# Redesigning a nanobody against a VapC family toxin

The target is a type II toxin-antitoxin system VapC family toxin from a Deltaproteobacteria bacterium.

Target sequence: MIFVDSNIPMYAAGKPSEFKEACIQFLLKIEQLKVQAASSVEVLQEILHRFYALRRLQEGVEVYQRFRALPLHFFEIKVEDLDEAKEILISSHHLSSRDAIHLAVMRRNKINKIVTYDRGFLNVKALKVLLPHQV

Starting nanobody, numbered sequentially along the chain rather than by an antibody scheme: QVQLQESGGGLVQAGGSLRLSCAASGNLSNYLSVGWYRQAPGKEREFVAGIIFDGTYYADSVKGRFTISRDNAKNTVYLQMNSLKPEDTAVYYCAAYDGDTKEYYWGQGTQVTVSS

The predicted pose of the binder on its target:
């Protein structure tokens, strides 16, 4: 099972770029059930937050709806995930607070693979970081 | 629930062209993706071409030869097939993926036969 970071559906829905086609091909594999994938409610919140902050909410709603429509599992967030994210941040990892939450959710659910363009995950022990074309 | 009806299949010589059409009873813009799949005798159904996330995408075996398009006014999806090869022989299915039910809806299929 592979965890899908927010930048994947965002690039897939974005303007033409070298990343867009790779993200769409990856998401199509999820739609076809060729890849077993998961994400979290925090990823959904991140999508809404980023587009709201940019004053582009309609685009954010579309990205949210398209990502939610895919046949992947969305993990809930628990207080325990935030407790672990806090400890990750204290130990001087180079992750953002949101990425620390993603990592905590992955660890609680025994997921060790992530598809993302965020290089901050490369420093995480026992985590396989994949680009969309590598899946 | 959308109903899909394919047409335009037939027998064609290798190197020839066919255009498949898929007429929909409902608004195709309500579906996450629409596209074409094919199934040759004794093989599993495989993806051919699709429209998803505002773009068009193709299986490697058909890139440069096949073109998918959509006419929203006619609520119809097309597959233009050029430079046909005997290995393109299959039943071609139109499909729409419903993001609400998370299921595919399929047409009845149209036979394409490419003779050498």
């Amino acid at each position: 099972m592979i965890f899908v970071d927010s930048n994947i559906p965002m690039y897939a829905a974005g303007k033409p770029s070298e990343f867009k086609e790779a993200c769409i091909q990856f998401l199509l594999k999820i739609e076809q059930l060729k890849v077993q994938a998961a994400s979290s409610v925090e990823v959904l919140q991140e999508i809404l937050h980023r587009f709201y902050a940019l004053r582009r909410l309609q685009e954010g709603v579309e990205v949210y709806q398209r990502f939610r429509a895919l046949p992947l599992h969305f993990f809930e967030i628990k207080v325990e995930d935030l407790d672990e994210a806090k400890e990750i941040l204290i130990s001087s990892h180079h992750l953002s607070s949101r990425d620390a939450i993603h990592l905590a959710v992955m660890r609680r659910n025994k997921i060790n693979k992530i598809v993302t363009y965020d290089r901050g995950f490369l420093n995480v022990k026992a985590l396989k970081v994949l680009l969309p074309h590598q899946v | 629930q959308v109903q899909l009806q394919e047409s335009g299949g037939g027998l064609v010589q290798a190197g020839g062209s066919l255009r498949l059409s898929c007429a929909a009873s409902g608004n195709l813009s309500n579906y996450l993706s629409v596209g074409w799949y094919r199934q040759a005798p004794g093989k599993e159904r495989e993806f051919v071409a699709g429209i998803i996330f505002d773009g068009t995408y193709y299986a490697d075996s058909v890139k440069g030869r096949f073109t998918i398009s959509r006419d929203n006014a006619k609520n119809t999806v097309y597959l233009q097939m050029n430079s046909l090869k005997p290995e393109d022989t299959a039943v071609y299915y139109c499909a729409a993926y419903d993001g609400d039910t998370k299921e595919y809806y399929w047409g009845q299929g149209t036979q394409v036969t490419v003779s050498s």

All structures and outcomes are computed, not measured, with each effect judged by comparing predicted interfaces.

Round 1. In the starting design, the first parent, CDR3 residue Y97 rests against target E31 and hydrogen-bonds to the backbone of target A69. What does Y97→N do?

Prediction: The variant scores far below the parent, and the model cannot place it reliably. Asparagine probably lacks the reach and broad surface that the ring supplies.

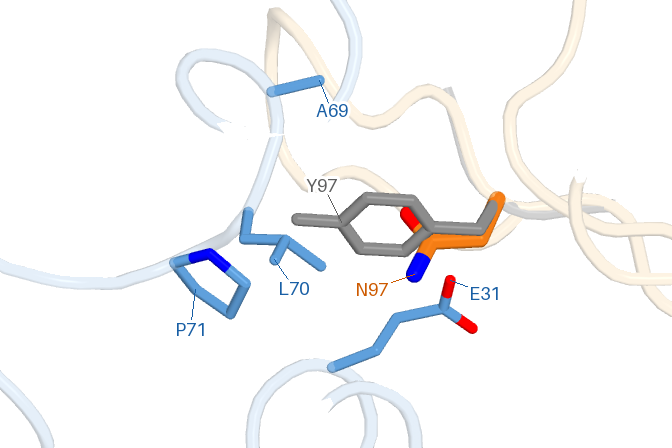
Y97→N overlaid on the parent's pose near target E31, A69, L70 and P71, with the old side chain gray, the new one orange and target residues blue. Dashes in these pictures mark polar contacts in a single prediction; the text follows the consensus of the predictions, so the two can differ.

Round 2. G55 in CDR2 has no consistent contact with the target. How does G55→S fare?

Prediction: Predicted affinity increases greatly, and this variant becomes the parent. S55 hydrogen-bonds to target K20. Nearby, binder F53 gains contact with target P9 and L70, and binder D54 packs against target R66, although Y97 loses its backbone bond. The new hydroxyl may help seat the whole CDR2 loop.

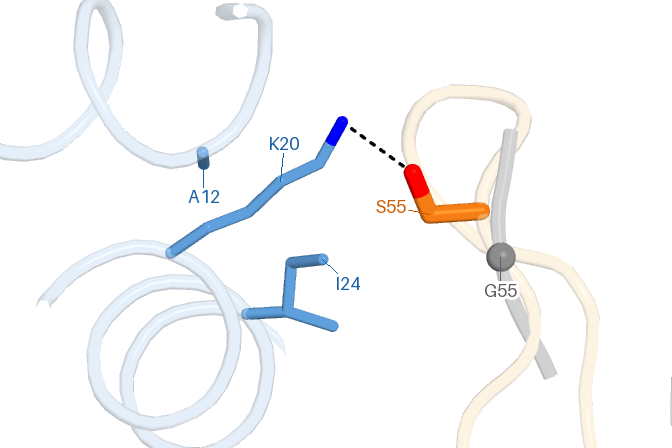
G55→S beside target A12, K20 and I24.

Round 3. Binder S55 now bonds to target K20, while binder Y97 touches target E31 and P71. What follows from S55→K + Y97→Q?

Prediction: The pair ranks far lower, with no dependable binding mode. Lysine could repel target K20, and glutamine gives up the aromatic ring, so either mutation might be responsible.

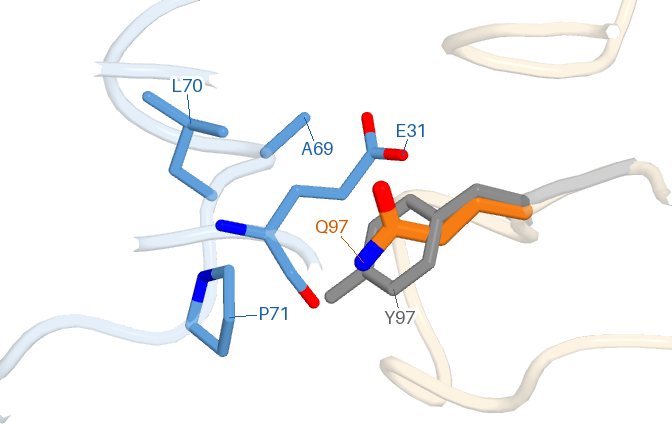
Y97→Q on the parent's pose, with target E31, A69, L70 and P71.

Round 4. F53 in CDR2 nestles among target P9, A12, A13, L27, R66 and L70. Y104 in CDR3 hydrogen-bonds to target E31 and lies against it and Q32. What is the effect of F53→Y + Y104→W?

Prediction: The design underperforms badly in silico, and its placement is uncertain. A hydroxyl may suit the largely nonpolar pocket poorly, or tryptophan may be too bulky beside target E31.

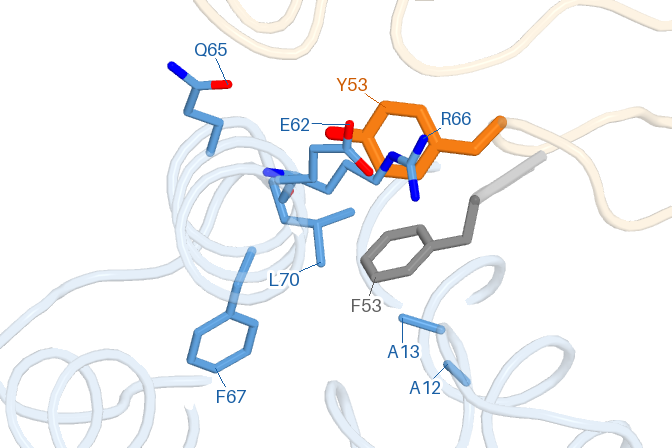
F53→Y on the parent's pose, among target A12, A13, R66, F67 and L70.

Round 5. S33 in CDR1 hydrogen-bonds to target E31. What happens when S33→T adds a methyl group?

Prediction: Predicted affinity decreases sharply, and no convincing complex emerges. Threonine keeps the hydroxyl, so its branched shape may be hard to accommodate in this parent's arrangement around target E31.

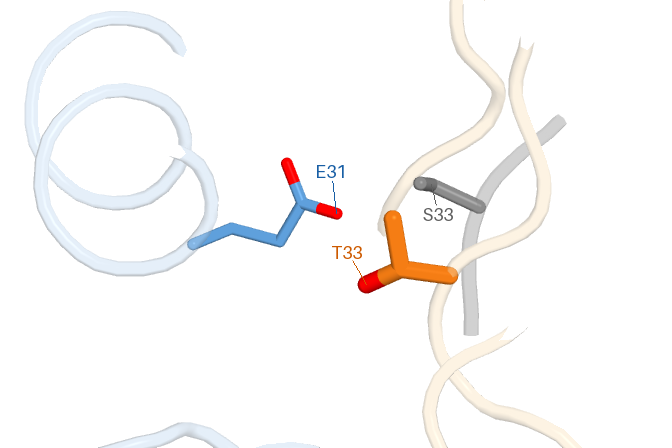
S33→T next to target E31.

Round 6. L32 in CDR1 touches target R66, A69 and L70, adjoining the pocket that binder F53 fills. Where does L32→Y + F53→L rank?

Prediction: It ranks far worse than the parent and has no well-defined pose. Leucine may underfill the pocket, or tyrosine may crowd its edge; the two effects cannot be separated.

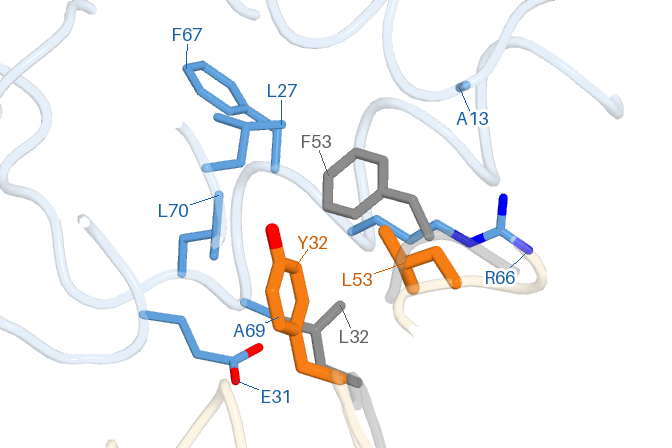
L32→Y + F53→L on the parent's pose, near target A13, L27, R66, A69 and L70.

Round 7. Y57 in CDR2 lies along target E21, I24, Q25 and L28, hydrogen-bonding to Q25. K102 in CDR3 bonds to the backbone of target R68, A69 and L70 and touches P71. What comes of Y57→I + K102→D?

Prediction: This combination scores far below the parent and cannot be positioned with confidence. Aspartate cannot donate hydrogen bonds to backbone carbonyls as lysine can, which may matter in this pose, though losing the tyrosine could also contribute.

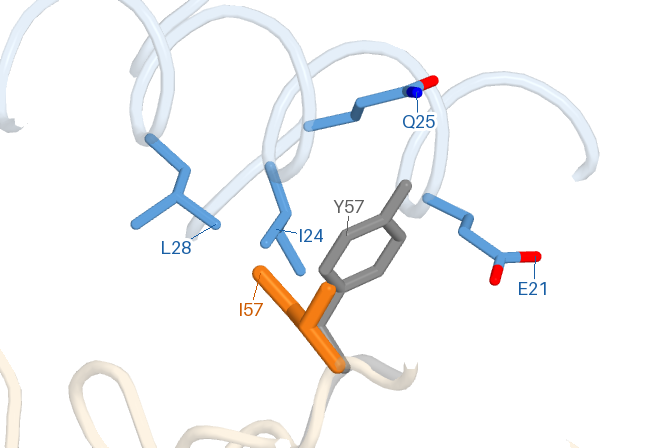
Y57→I on the parent's pose, along target E21, I24, Q25 and L28.

Round 8. Binder Y104 contacts target E31 and Q32, with a hydrogen bond to the glutamate. How does a positive charge, Y104→R, affect the design?

Prediction: The variant ranks much lower. R104 forms a salt bridge with target E31 and bonds to its backbone, but binder F53 loses target P9 and A13, and binder D54 stops packing against target R66. The new pairing seems to come at the expense of CDR2's fit.

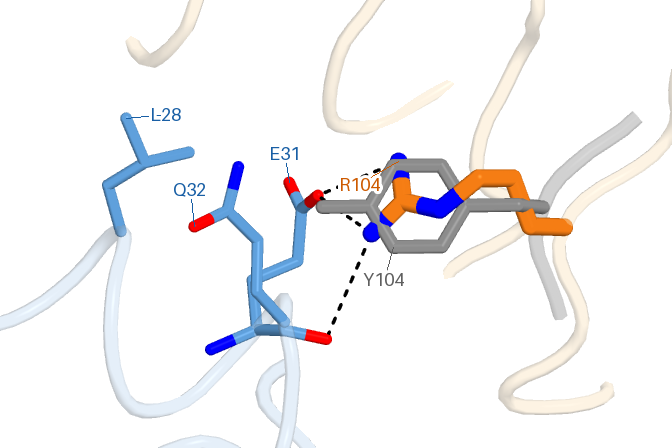
Y104→R with target L28, E31 and Q32.

Round 9. The ring of binder Y97 leans on target E31 and P71. What does Y97→P bring?

Prediction: Modelled affinity decreases steeply, leaving no trustworthy pose. Proline removes the aromatic surface and constrains the backbone, which may distort the base of CDR3.

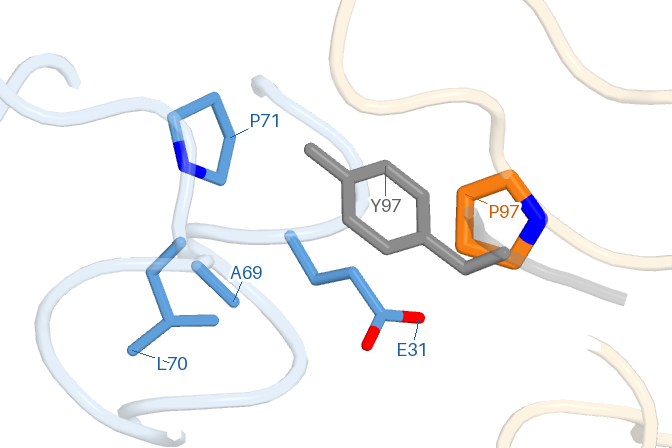
Y97→P on the parent's pose, facing target E31, A69, L70 and P71.

Round 10. Binder S33 and Y104 both hydrogen-bond to target E31. What happens with S33→T + Y104→R together?

Prediction: The pair outperforms the parent in silico and replaces it, although each mutation alone ranks far worse. The pose shifts. T33 touches target E31 and bonds to the backbone of target A69, while R104 engages both the charge and the backbone of E31. Binder L32 leaves target R66, A69 and L70, and binder Y31 settles against target Y64, Q65 and R68. The mutations apparently support an arrangement that neither sustains alone.

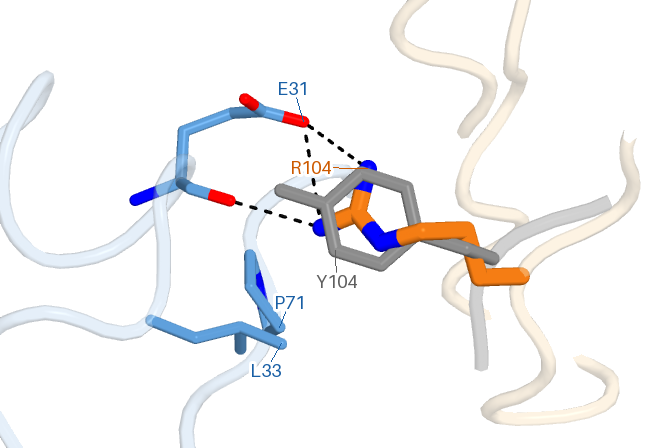
Y104→R near target E31, L33 and P71, with the earlier binder overlaid on the variant's pose.

Round 11. In the shifted pose, binder K102 has no steady partner on the target. What does the charge reversal K102→E do?

Prediction: It scores below the parent. E102 hydrogen-bonds to target H73, binder R104 reaches target L33, and binder T33 trades packing against target E31 for A69. These contacts do not clearly explain the decline.

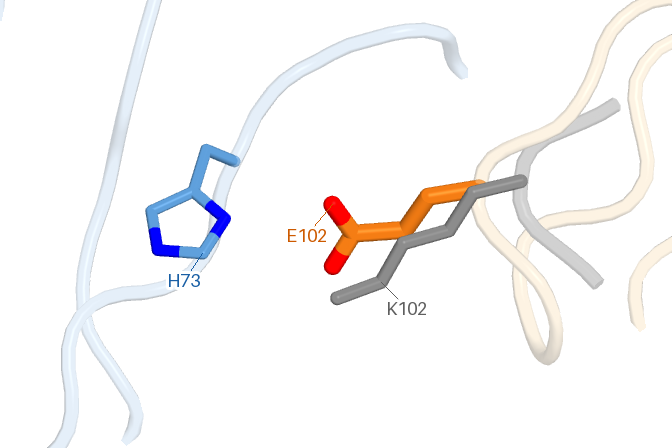
K102→E beside target H73.

Round 12. N30 in CDR1 touches target Q65 and bonds through its own backbone to target R66. Binder S55 now rests on target I24. How does N30→A + S55→D compare?

Prediction: The design ranks far worse, with its position on the target unresolved. Alanine offers less contact surface, and aspartate puts a charge beside nonpolar I24; either could be costly.

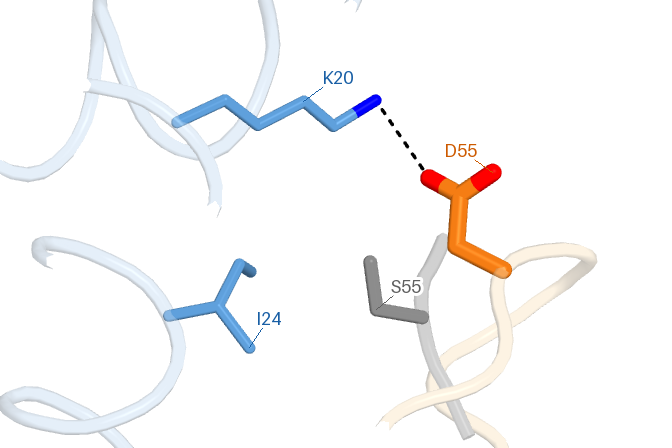
S55→D with target K20 and I24.

Round 13. Binder Y97 now covers target A69, L70 and P71, while binder R104 pairs with target E31. What results from Y97→H + R104→L?

Prediction: There is a large decrease in predicted affinity, and no reliable complex is found. Leucine cannot keep the salt bridge and histidine is a smaller, more polar ring, so both mutations are plausible causes.

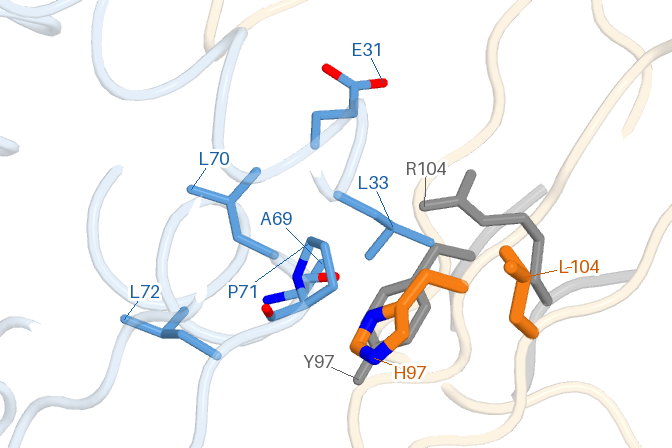
Y97→H + R104→L near target E31, L33, A69, L70 and P71.

Round 14. Y31 in CDR1 lies against target Y64, Q65, R68 and A69, and I52 in CDR2 against target I24, L28 and E31. Where does Y31→R + I52→G land?

Prediction: It scores far below the parent, without a settled pose. Arginine may be repelled by target R68, while glycine strips away a hydrophobic contact and may loosen CDR2.

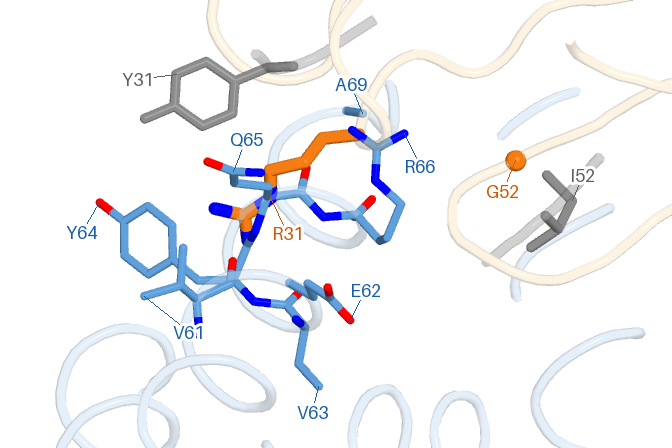
Y31→R + I52→G on the parent's pose, with target Y64, Q65, R66 and A69.

Round 15. Binder I52 meets target I24, L28 and E31 with a compact, branched side chain. What does I52→Y change?

Prediction: The variant underperforms heavily in silico. Y52 contacts target L27 and L28, and the pose shifts: binder L32 returns to target R66, A69 and L70, while binder Y31 loses target Y64, Q65 and R68. The larger ring appears to push the nanobody out of the arrangement reached in round 10.

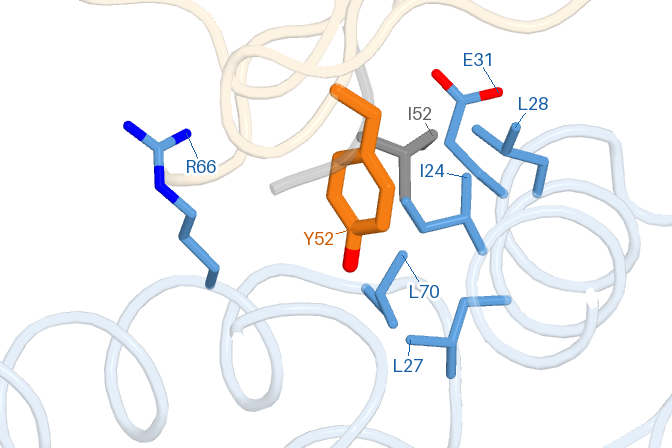
I52→Y among target I24, L27, L28, E31, R66 and L70.

Round 16. Binder Y57 spans target E21, I24, Q25 and L28, now hydrogen-bonding to E21, while binder K102 has no regular contact. How does Y57→V + K102→E perform?

Prediction: The pair ranks higher and becomes the parent. V57 touches only target L28, and E102 has no steady partner. Binder I52 gains target L27, while binder T33 loses its packing against target E31. Because K102→E alone scores below the same parent, valine appears to make the difference, at least alongside E102. It may let CDR2 settle closer to the target helix.

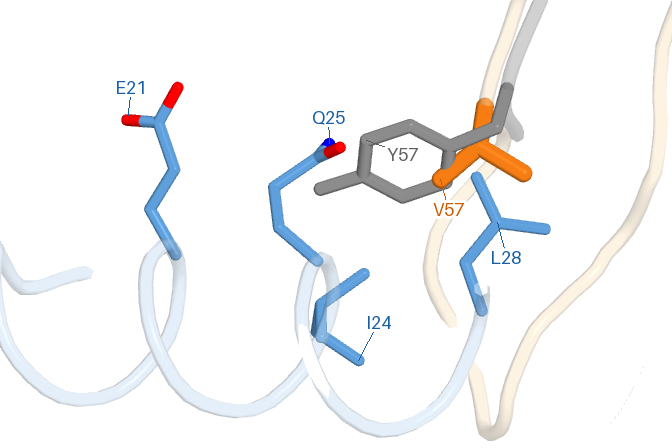
Y57→V along target E21, I24, Q25 and L28.

Round 17. In CDR3, Y97 sits on target A69, L70 and P71, and the backbone of G99 hydrogen-bonds to target R68. What is expected of Y97→L + G99→S?

Prediction: The variant ranks far lower and yields no credible pose. Leucine may not reproduce the ring's flat contact, and serine may disfavor a loop shape that glycine allows.

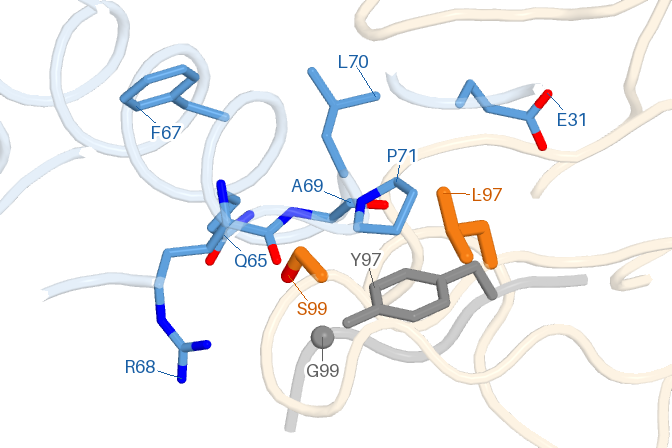
Y97→L + G99→S on the parent's pose, near target R68, A69, L70 and P71.

The best design comes from round 16. It carries S33→T + G55→S + Y57→V + K102→E + Y104→R and ranks far above the starting nanobody, with a confidently predicted interface.

Final sequence: QVQLQESGGGLVQAGGSLRLSCAASGNLSNYLTVGWYRQAPGKEREFVAGIIFDSTVYADSVKGRFTISRDNAKNTVYLQMNSLKPEDTAVYYCAAYDGDTEERYWGQGTQVTVSS

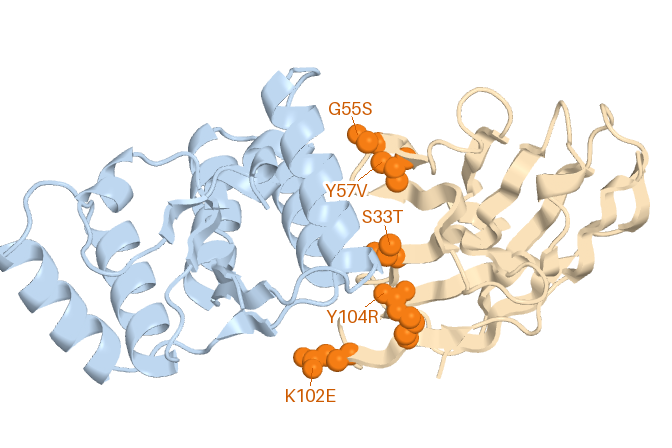
The whole final complex, with the target pale blue, the binder pale orange and side chains that differ from the start as orange spheres.

The predictions favor a binder that brings closely fitting nonpolar side chains to the target's helices. Binder F53 fills the pocket formed by target P9, A12, A13, L27, R66 and F67, while binder I52, V57 and framework F47 gather around target L28. Two tyrosines extend the interface: binder Y31 against target Y64, Q65, R68 and A69, and binder Y97 against target A69, L70 and P71.

Around this packing, the favored design supplies complementary polar groups. Target E31 receives a salt bridge from binder R104 and a hydrogen bond from framework Y37. Binder D54 and D100 pair with target K20 and R68 respectively, and serine is preferred to glycine at binder position 55. Some choices depend on their partners: T33 and R104 are favored only together, and E102 only alongside the small V57.

The predictions argue against a bulky ring at binder position 52 and against replacing Y97, since every variant lacking that tyrosine ranks far worse. They also suggest leaving binder F53, Y31 and G99 intact and keeping position 55 uncharged, though that evidence comes only from paired mutations.